User: The target is a TfoX-like protein from Streptosporangiales.

Target sequence: MTHDVVALVRESPTMRTLADAMVDTGPDLRVREAGGGALLQLHRGDGVALVSIEAARRVDVPGEVARLLGSRVAARMPEPCWWVEVRASSTEEAAAELAHRFADSLTARVGGTVWPEREGEDR

Starting binder sequence: MSEPERRAVKALKEFKKAVEATKDPKIKKEAQAKLEEYERDAAEFPREGEAYAIVFSYLIRRAYKRFFQ

Predicted complex (target, then binder):
């Protein structure tokens, strides 16, 4: 089972913002393109994938965030809203925390909120 | 210059050529704004480290596909 984190941000992240958030996540991690160029991926030096980051997409459908993620996060979503899906590897114990750390750094830098909240810790 | 940096420079050059060649004024205006952003980033924040070059190249290639393909 994959662990998904969503960053809901005020603007499509710039290259500087993405790279800085990746460094914040783990300065020893490396970056590569994956998914045939659809994803950026944070991986260990030995090549083990930890976090995949999808391109930001604008949320254009009214009520979509509430329907998909619930009304609590929809009340906090920015306007306009860009959706960045961040996926943690299901086979690496540290990956869920790293995915959340990336989303936290991204939203701290460009404004926004993260779903889900970290109150339920991953194992 | 590292290979990721060379790819990033090449991606920027290709994007610029496509903007210059584009005839649709709406697409050209939007893509020109992105080109100016990318050129500013390249000039003011010299590439350091592999991650920056990879992200830069990735975003430019995505923009190329969005505007020109």
């Amino acid at each position: 089972m994959t662990h998904d984190v969503v960053a809901l941000v005020r603007e499509s992240p710039t290259m500087r913002t993405l790279a800085d958030a990746m460094v914040d996540t783990g300065p020893d991690l490396r970056v590569r393109e994956a998914g045939g160029g659809a994803l950026l991926q944070l991986h260990r030096g030995d090549g083990v994938a930890l976090v995949s980051i999808e391109a930001a997409r604008r949320v254009d459908v009214p009520g979509e965030v509430a329907r998909l993620l619930g009304s609590r996060v929809a009340a906090r979503m920015p306007e306009p809203c860009w959706w960045v899906e961040v996926r943690a590897s299901s086979t690496e114990e540290a990956a869920a925390e790293l995915a959340h750390r990336f989303a936290d750094s991204l939203t701290a830098r460009v404004g926004g909120t993260v779903w889900p909240e970290r109150e339920g810790e991953d194992r | 210059m590292s290979e990721p940096e060379r790819r990033a420079v090449k991606a920027l050059k290709e994007f610029k050529k496509a903007v210059e060649a584009t005839k649709d004024p709406k697409i050209k205006k939007e893509a020109q704004a992105k080109l100016e952003e990318y050129e500013r980033d390249a000039a003011e924040f010299p590439r350091e480290g592999e991650a920056y070059a990879i992200v830069f190249s990735y975003l430019i290639r995505r923009a190329y596909k969005r505007f020109f393909q």

Expert: Every structure and every effect on binding here is a computational prediction, not a measurement.

User: Binder Glu37 in helix 2 grazes target Thr14, while loop residue Phe45 has no steady contact. Would Glu37 to His with Phe45 to Trp be a step backward?

Expert: No, the prediction is more like standing still. Neither new residue settles against the target, and the starting design remains the parent.

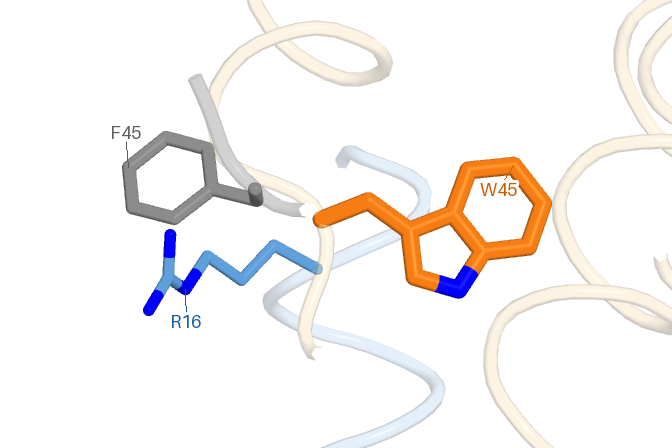
Phe45 to Trp near target Arg16, with the old side chain gray, the new one orange and the target blue. Throughout, dashed lines are the polar contacts of just the one model drawn; the description keeps to bonds found in a majority of the models.

User: Binder Asp41 in helix 2 touches target Met15. Tyr58 in helix 3 lies against target Glu33, Ala38, Leu39 and Leu40, hydrogen bonding to Ala38's backbone. Evaluate Asp41 to Lys with Tyr58 to Lys: better, worse or equivalent?

Expert: A far worse predicted binder, with no reliable pose. Losing the ring's packing is a plausible cause, though either mutation could be responsible.

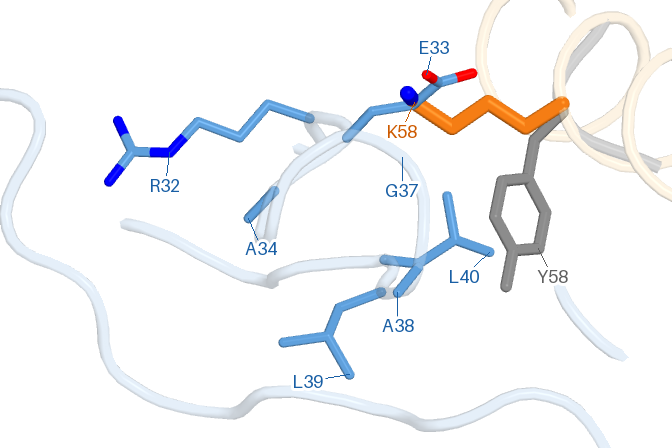
Tyr58 to Lys, overlaid on the parent's pose beside target Glu33, Ala38, Leu39 and Leu40.

User: Binder Tyr52 in helix 3 rests on target Met15 and Ala19. Does Tyr52 to Gln cost anything?

Expert: No cost; predicted binding holds. Gln keeps only the Met15 contact, so the ring seems dispensable. The parent stays.

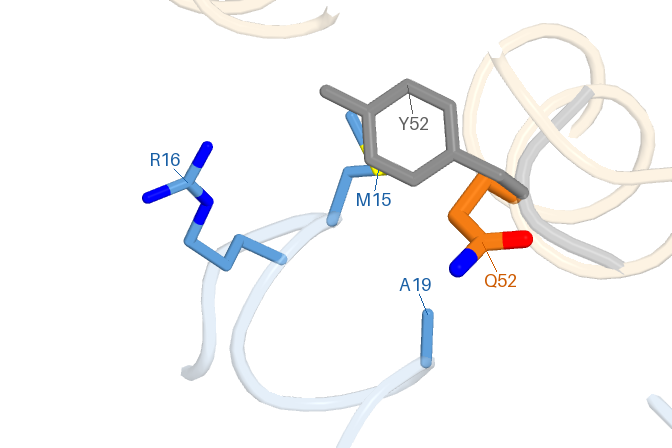
Tyr52 to Gln beside target Met15, Arg16 and Ala19.

User: Binder Phe45 still lacks a steady partner. What's the outcome of Phe45 to Tyr?

Expert: No meaningful predicted shift. Tyr touches and hydrogen bonds to target Arg16, perhaps merely replacing bonds to water. It isn't kept.

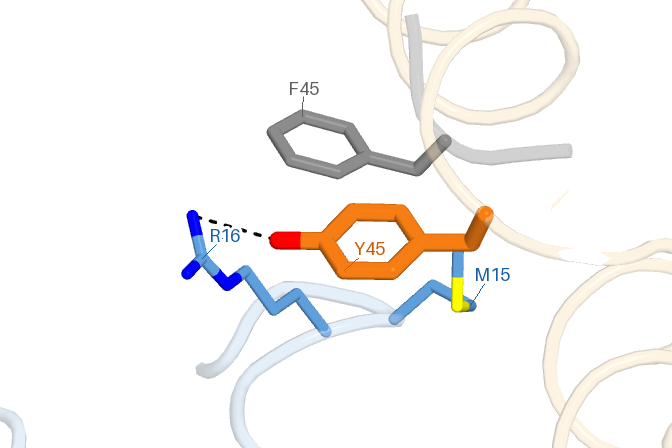
Phe45 to Tyr beside target Met15 and Arg16.

User: Binder Arg62 in helix 3 leans on target Ala55. Would Arg62 to Ile help or hurt?

Expert: It is predicted to help, and this mutant becomes the parent. Ile keeps that contact, while binder Tyr58 and Arg66 gain hydrogen bonds to the backbone of target Ala55 and Ala56, respectively. A compact hydrophobic side chain may let the helix settle against this loop.

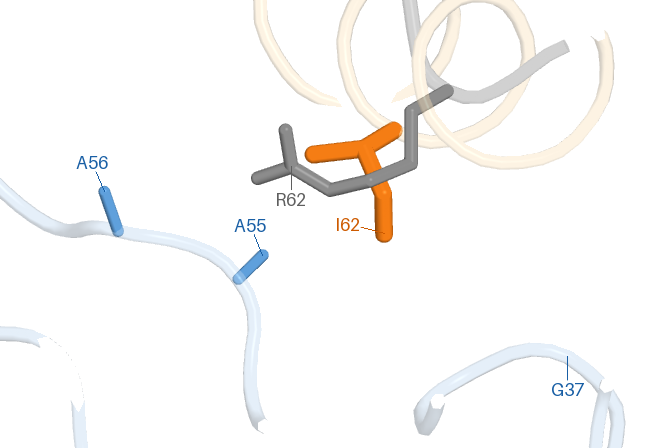
Arg62 to Ile beside target Gly37, Ala55 and Ala56.

User: With binder Ile62 now against target Ala55, how should Ile62 to Phe rank?

Expert: Below the parent in predicted binding. Phe still reaches Ala55, but binder Arg66 loses its hydrogen bond to target Ala56. The ring may be too bulky for a close fit.

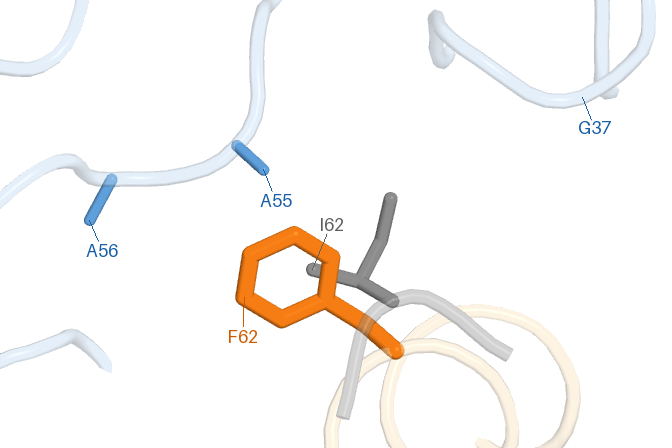
Ile62 to Phe beside target Gly37, Ala55 and Ala56.

User: Binder Tyr52 touches target Met15 and Ala19 and now hydrogen bonds to Asp20. Binder Tyr58 covers target Glu33 and Ala38 through Leu40, bonding to the Ala38 and Ala55 backbones. Would Tyr52 to Arg with Tyr58 to Trp be a step backward?

Expert: No, a large predicted step forward, and the new parent. Arg52 keeps the packing and forms a salt bridge with target Asp20. Trp58 extends its packing to target Glu54 and Ala55 and bonds to Gly37's backbone instead, while binder Leu59 picks up target Thr14. Both the charge pairing and the broader ring could contribute.

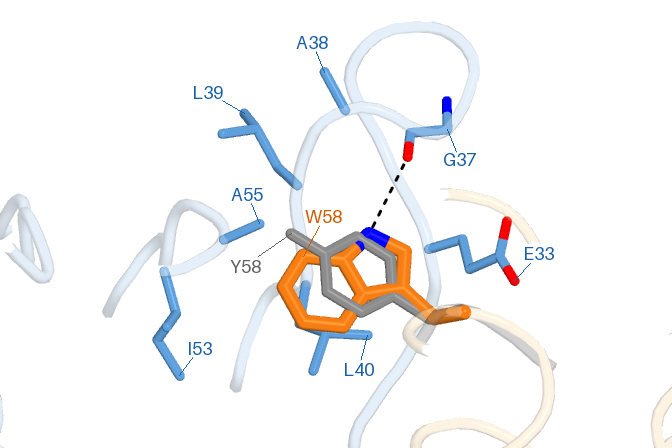
Tyr58 to Trp among target Glu33, Gly37, Ala38, Leu39, Leu40 and Ala55.

User: Binder Ala51 in helix 3 just brushes target Val31. Is Ala51 to Lys better, worse or equivalent?

Expert: Equivalent, as modelled. Lys lies against target Met22 and Val31 and hydrogen bonds to Leu29's backbone, but the cost of partly burying a charge may cancel the gain. Ala stays.

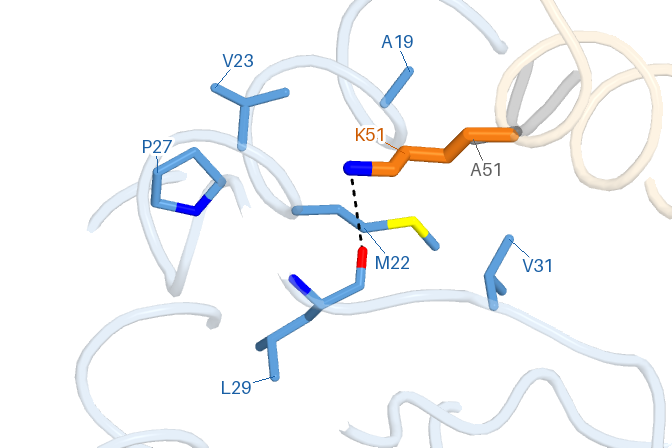
Ala51 to Lys beside target Met22, Leu29 and Val31.

User: Binder Arg52 touches target Met15 and Ala19 and pairs with Asp20, while Arg66 in helix 3 bonds to target Ala56's backbone. Does Arg52 to Met with Arg66 to Met cost anything?

Expert: Yes, predicted binding weakens. Met52 keeps the packing without the salt bridge, and Met66 has no lasting contact. Either lost polar interaction might explain the drop.

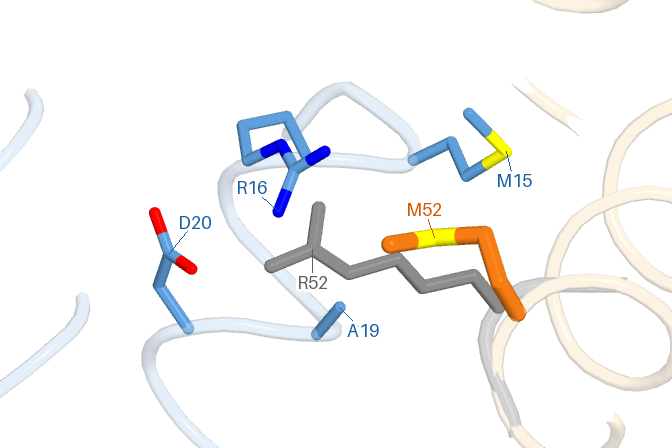
Arg52 to Met beside target Met15, Ala19 and Asp20.

User: Binder Arg61 in helix 3 forms a salt bridge with target Glu33. What's the outcome of Arg61 to Glu?

Expert: A large reduction in predicted binding, and the mutant cannot be placed with confidence. Reversing the charge probably turns attraction to Glu33 into repulsion.

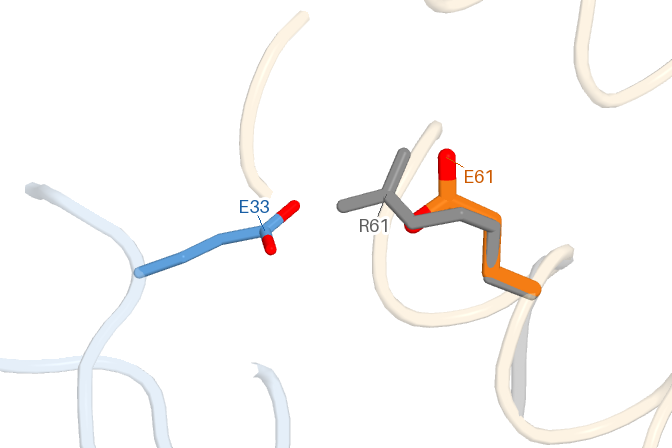
Arg61 to Glu, overlaid on the parent's pose beside target Glu33.

User: Binder Glu48 sits in a loop with no consistent target contact. Would Glu48 to Leu help or hurt?

Expert: Help, by prediction, and this mutant becomes the parent. Leu only skims target Met15, so its contacts don't readily explain the gain.

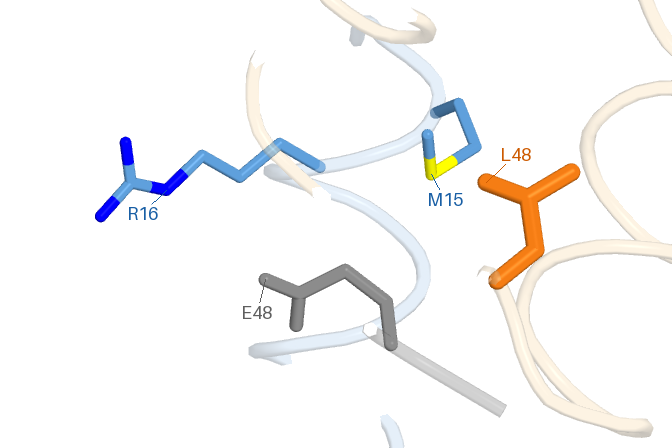
Glu48 to Leu near target Met15 and Arg16.

User: Binder Arg61 pairs with target Glu33, and Ile62 meets target Ala55. Where does Arg61 to Pro with Ile62 to Val rank?

Expert: Far below the parent in the predictions. Val still meets Ala55, but the Glu33 bridge disappears and, among other shifts, binder Trp58 loses target Ala38. Proline removes the charge and tends to disrupt helices, making it the likelier cause, though Val may contribute.

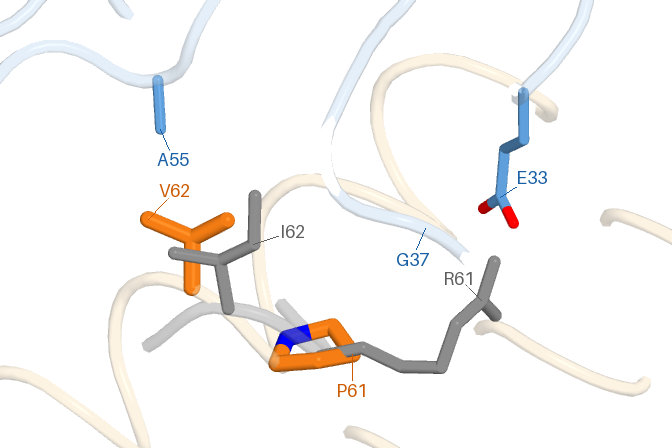
Arg61 to Pro and Ile62 to Val beside target Glu33, Gly37 and Ala55.

User: In this parent, binder Phe45 lies against target Met15 and Arg16. Would Phe45 to Leu be a step backward?

Expert: Yes, predicted binding worsens. Leu hardly reaches Met15, and binder Glu44 stops packing against Arg16. Binder Arg52 regains contacts with target Ala19 and Asp20 that this parent lacks, without making up the loss. An aromatic ring probably spans this patch better, consistent with Trp and Tyr being tolerated earlier.

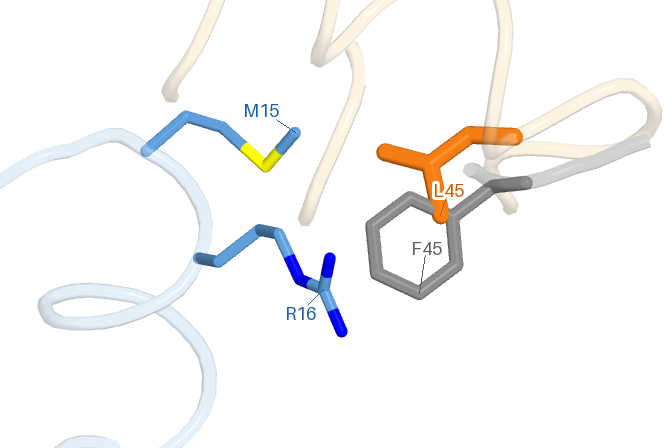
Phe45 to Leu beside target Met15 and Arg16.

User: In helix 3, binder Ile54 rests on target Val31 and Arg32, and Ser57 grazes target Glu33. Evaluate Ile54 to Met with Ser57 to Thr: better, worse or equivalent?

Expert: A worse predicted binder. Both positions keep their contacts, while binder Leu59 loses target Thr14. The helix may shift a little, but the contacts single out neither mutation.

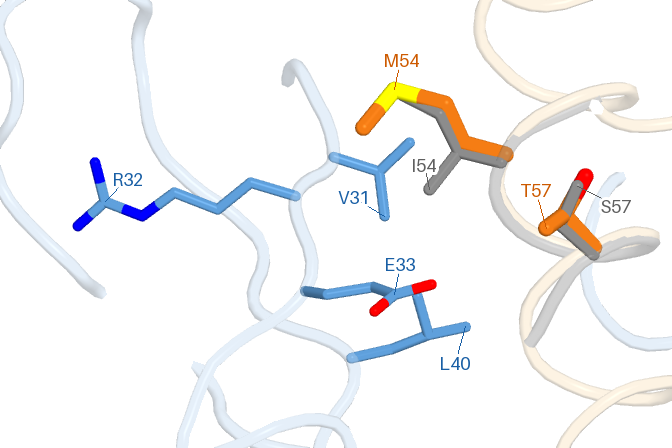
Ile54 to Met and Ser57 to Thr beside target Val31, Arg32, Glu33 and Leu40.

User: Binder Phe45 covers target Met15 and Arg16, and Arg61 pairs with target Glu33. Does Phe45 to Leu with Arg61 to Lys cost anything?

Expert: Yes, some predicted binding is lost. Lys preserves the salt bridge, but Leu45 finds no steady partner. Phe45 to Leu is already worse alone, so it could account for the decline.

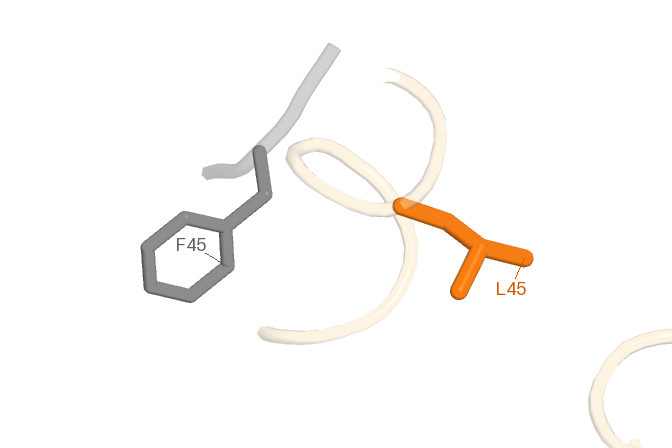
Phe45 to Leu, with the parent overlaid on the mutant's pose and no target residue near enough to draw.

User: Binder Asp41 sits against target Met15. What's the outcome of Asp41 to Trp?

Expert: A large predicted reduction. Trp touches target Thr14, Met15 and Arg16, but binder Glu37 and Leu59 lose their packing against Thr14, as does binder Glu44 against Arg16. The big ring probably wedges its neighbours away.

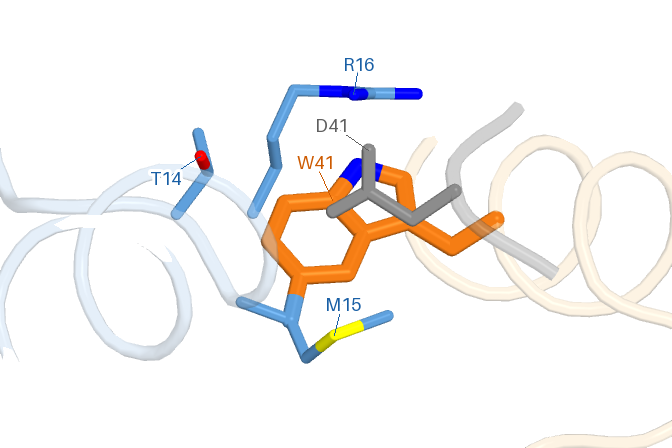
Asp41 to Trp beside target Thr14, Met15 and Arg16.

User: Which design ranks best overall, and what does this target want from a binder?

Expert: The best carries Glu48 to Leu, Tyr52 to Arg, Tyr58 to Trp and Arg62 to Ile. It is predicted to bind far better than the start, with a confidently modelled interface.

Final sequence: MSEPERRAVKALKEFKKAVEATKDPKIKKEAQAKLEEYERDAAEFPRLGEARAIVFSWLIRIAYKRFFQ

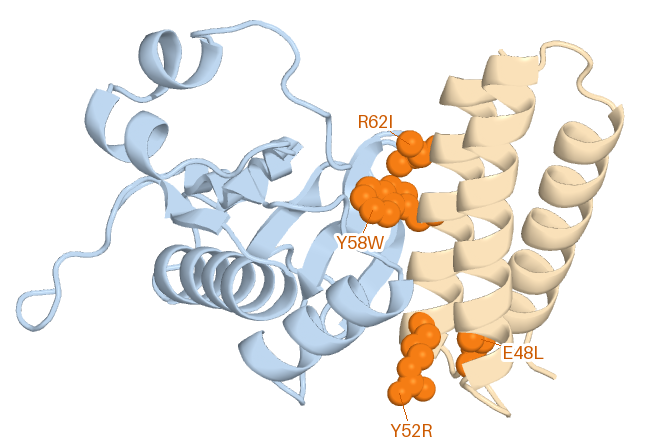
The final complex, with the target pale blue, the binder pale orange and side chains that differ from the start as orange spheres.

The predictions favor a hydrophobic face on binder helix 3. Val55, Phe56 and Leu59 gather around target Met15, Ile54 covers target Val31 and Arg32, a large aromatic at 58 lies across target Ala38 through Leu40, and a compact Ile62 meets target Ala55.

Around that face, they favor a positive charge at binder position 61, opposite target Glu33. Arg at binder positions 52 and 66 is preferred to Met at both, although the bridge to target Asp20 comes and goes. In the binder's loop, they favor an aromatic at 45 and Leu over Glu at 48.

They argue against Trp at binder position 41, Leu at 45, Glu at 61 and Phe at 62. From paired mutations only, they also disfavor Lys at 41 and 58, Pro61 with Val62, and Met54 with Thr57. Added contacts alone do not ensure better predicted binding, especially when they displace existing ones.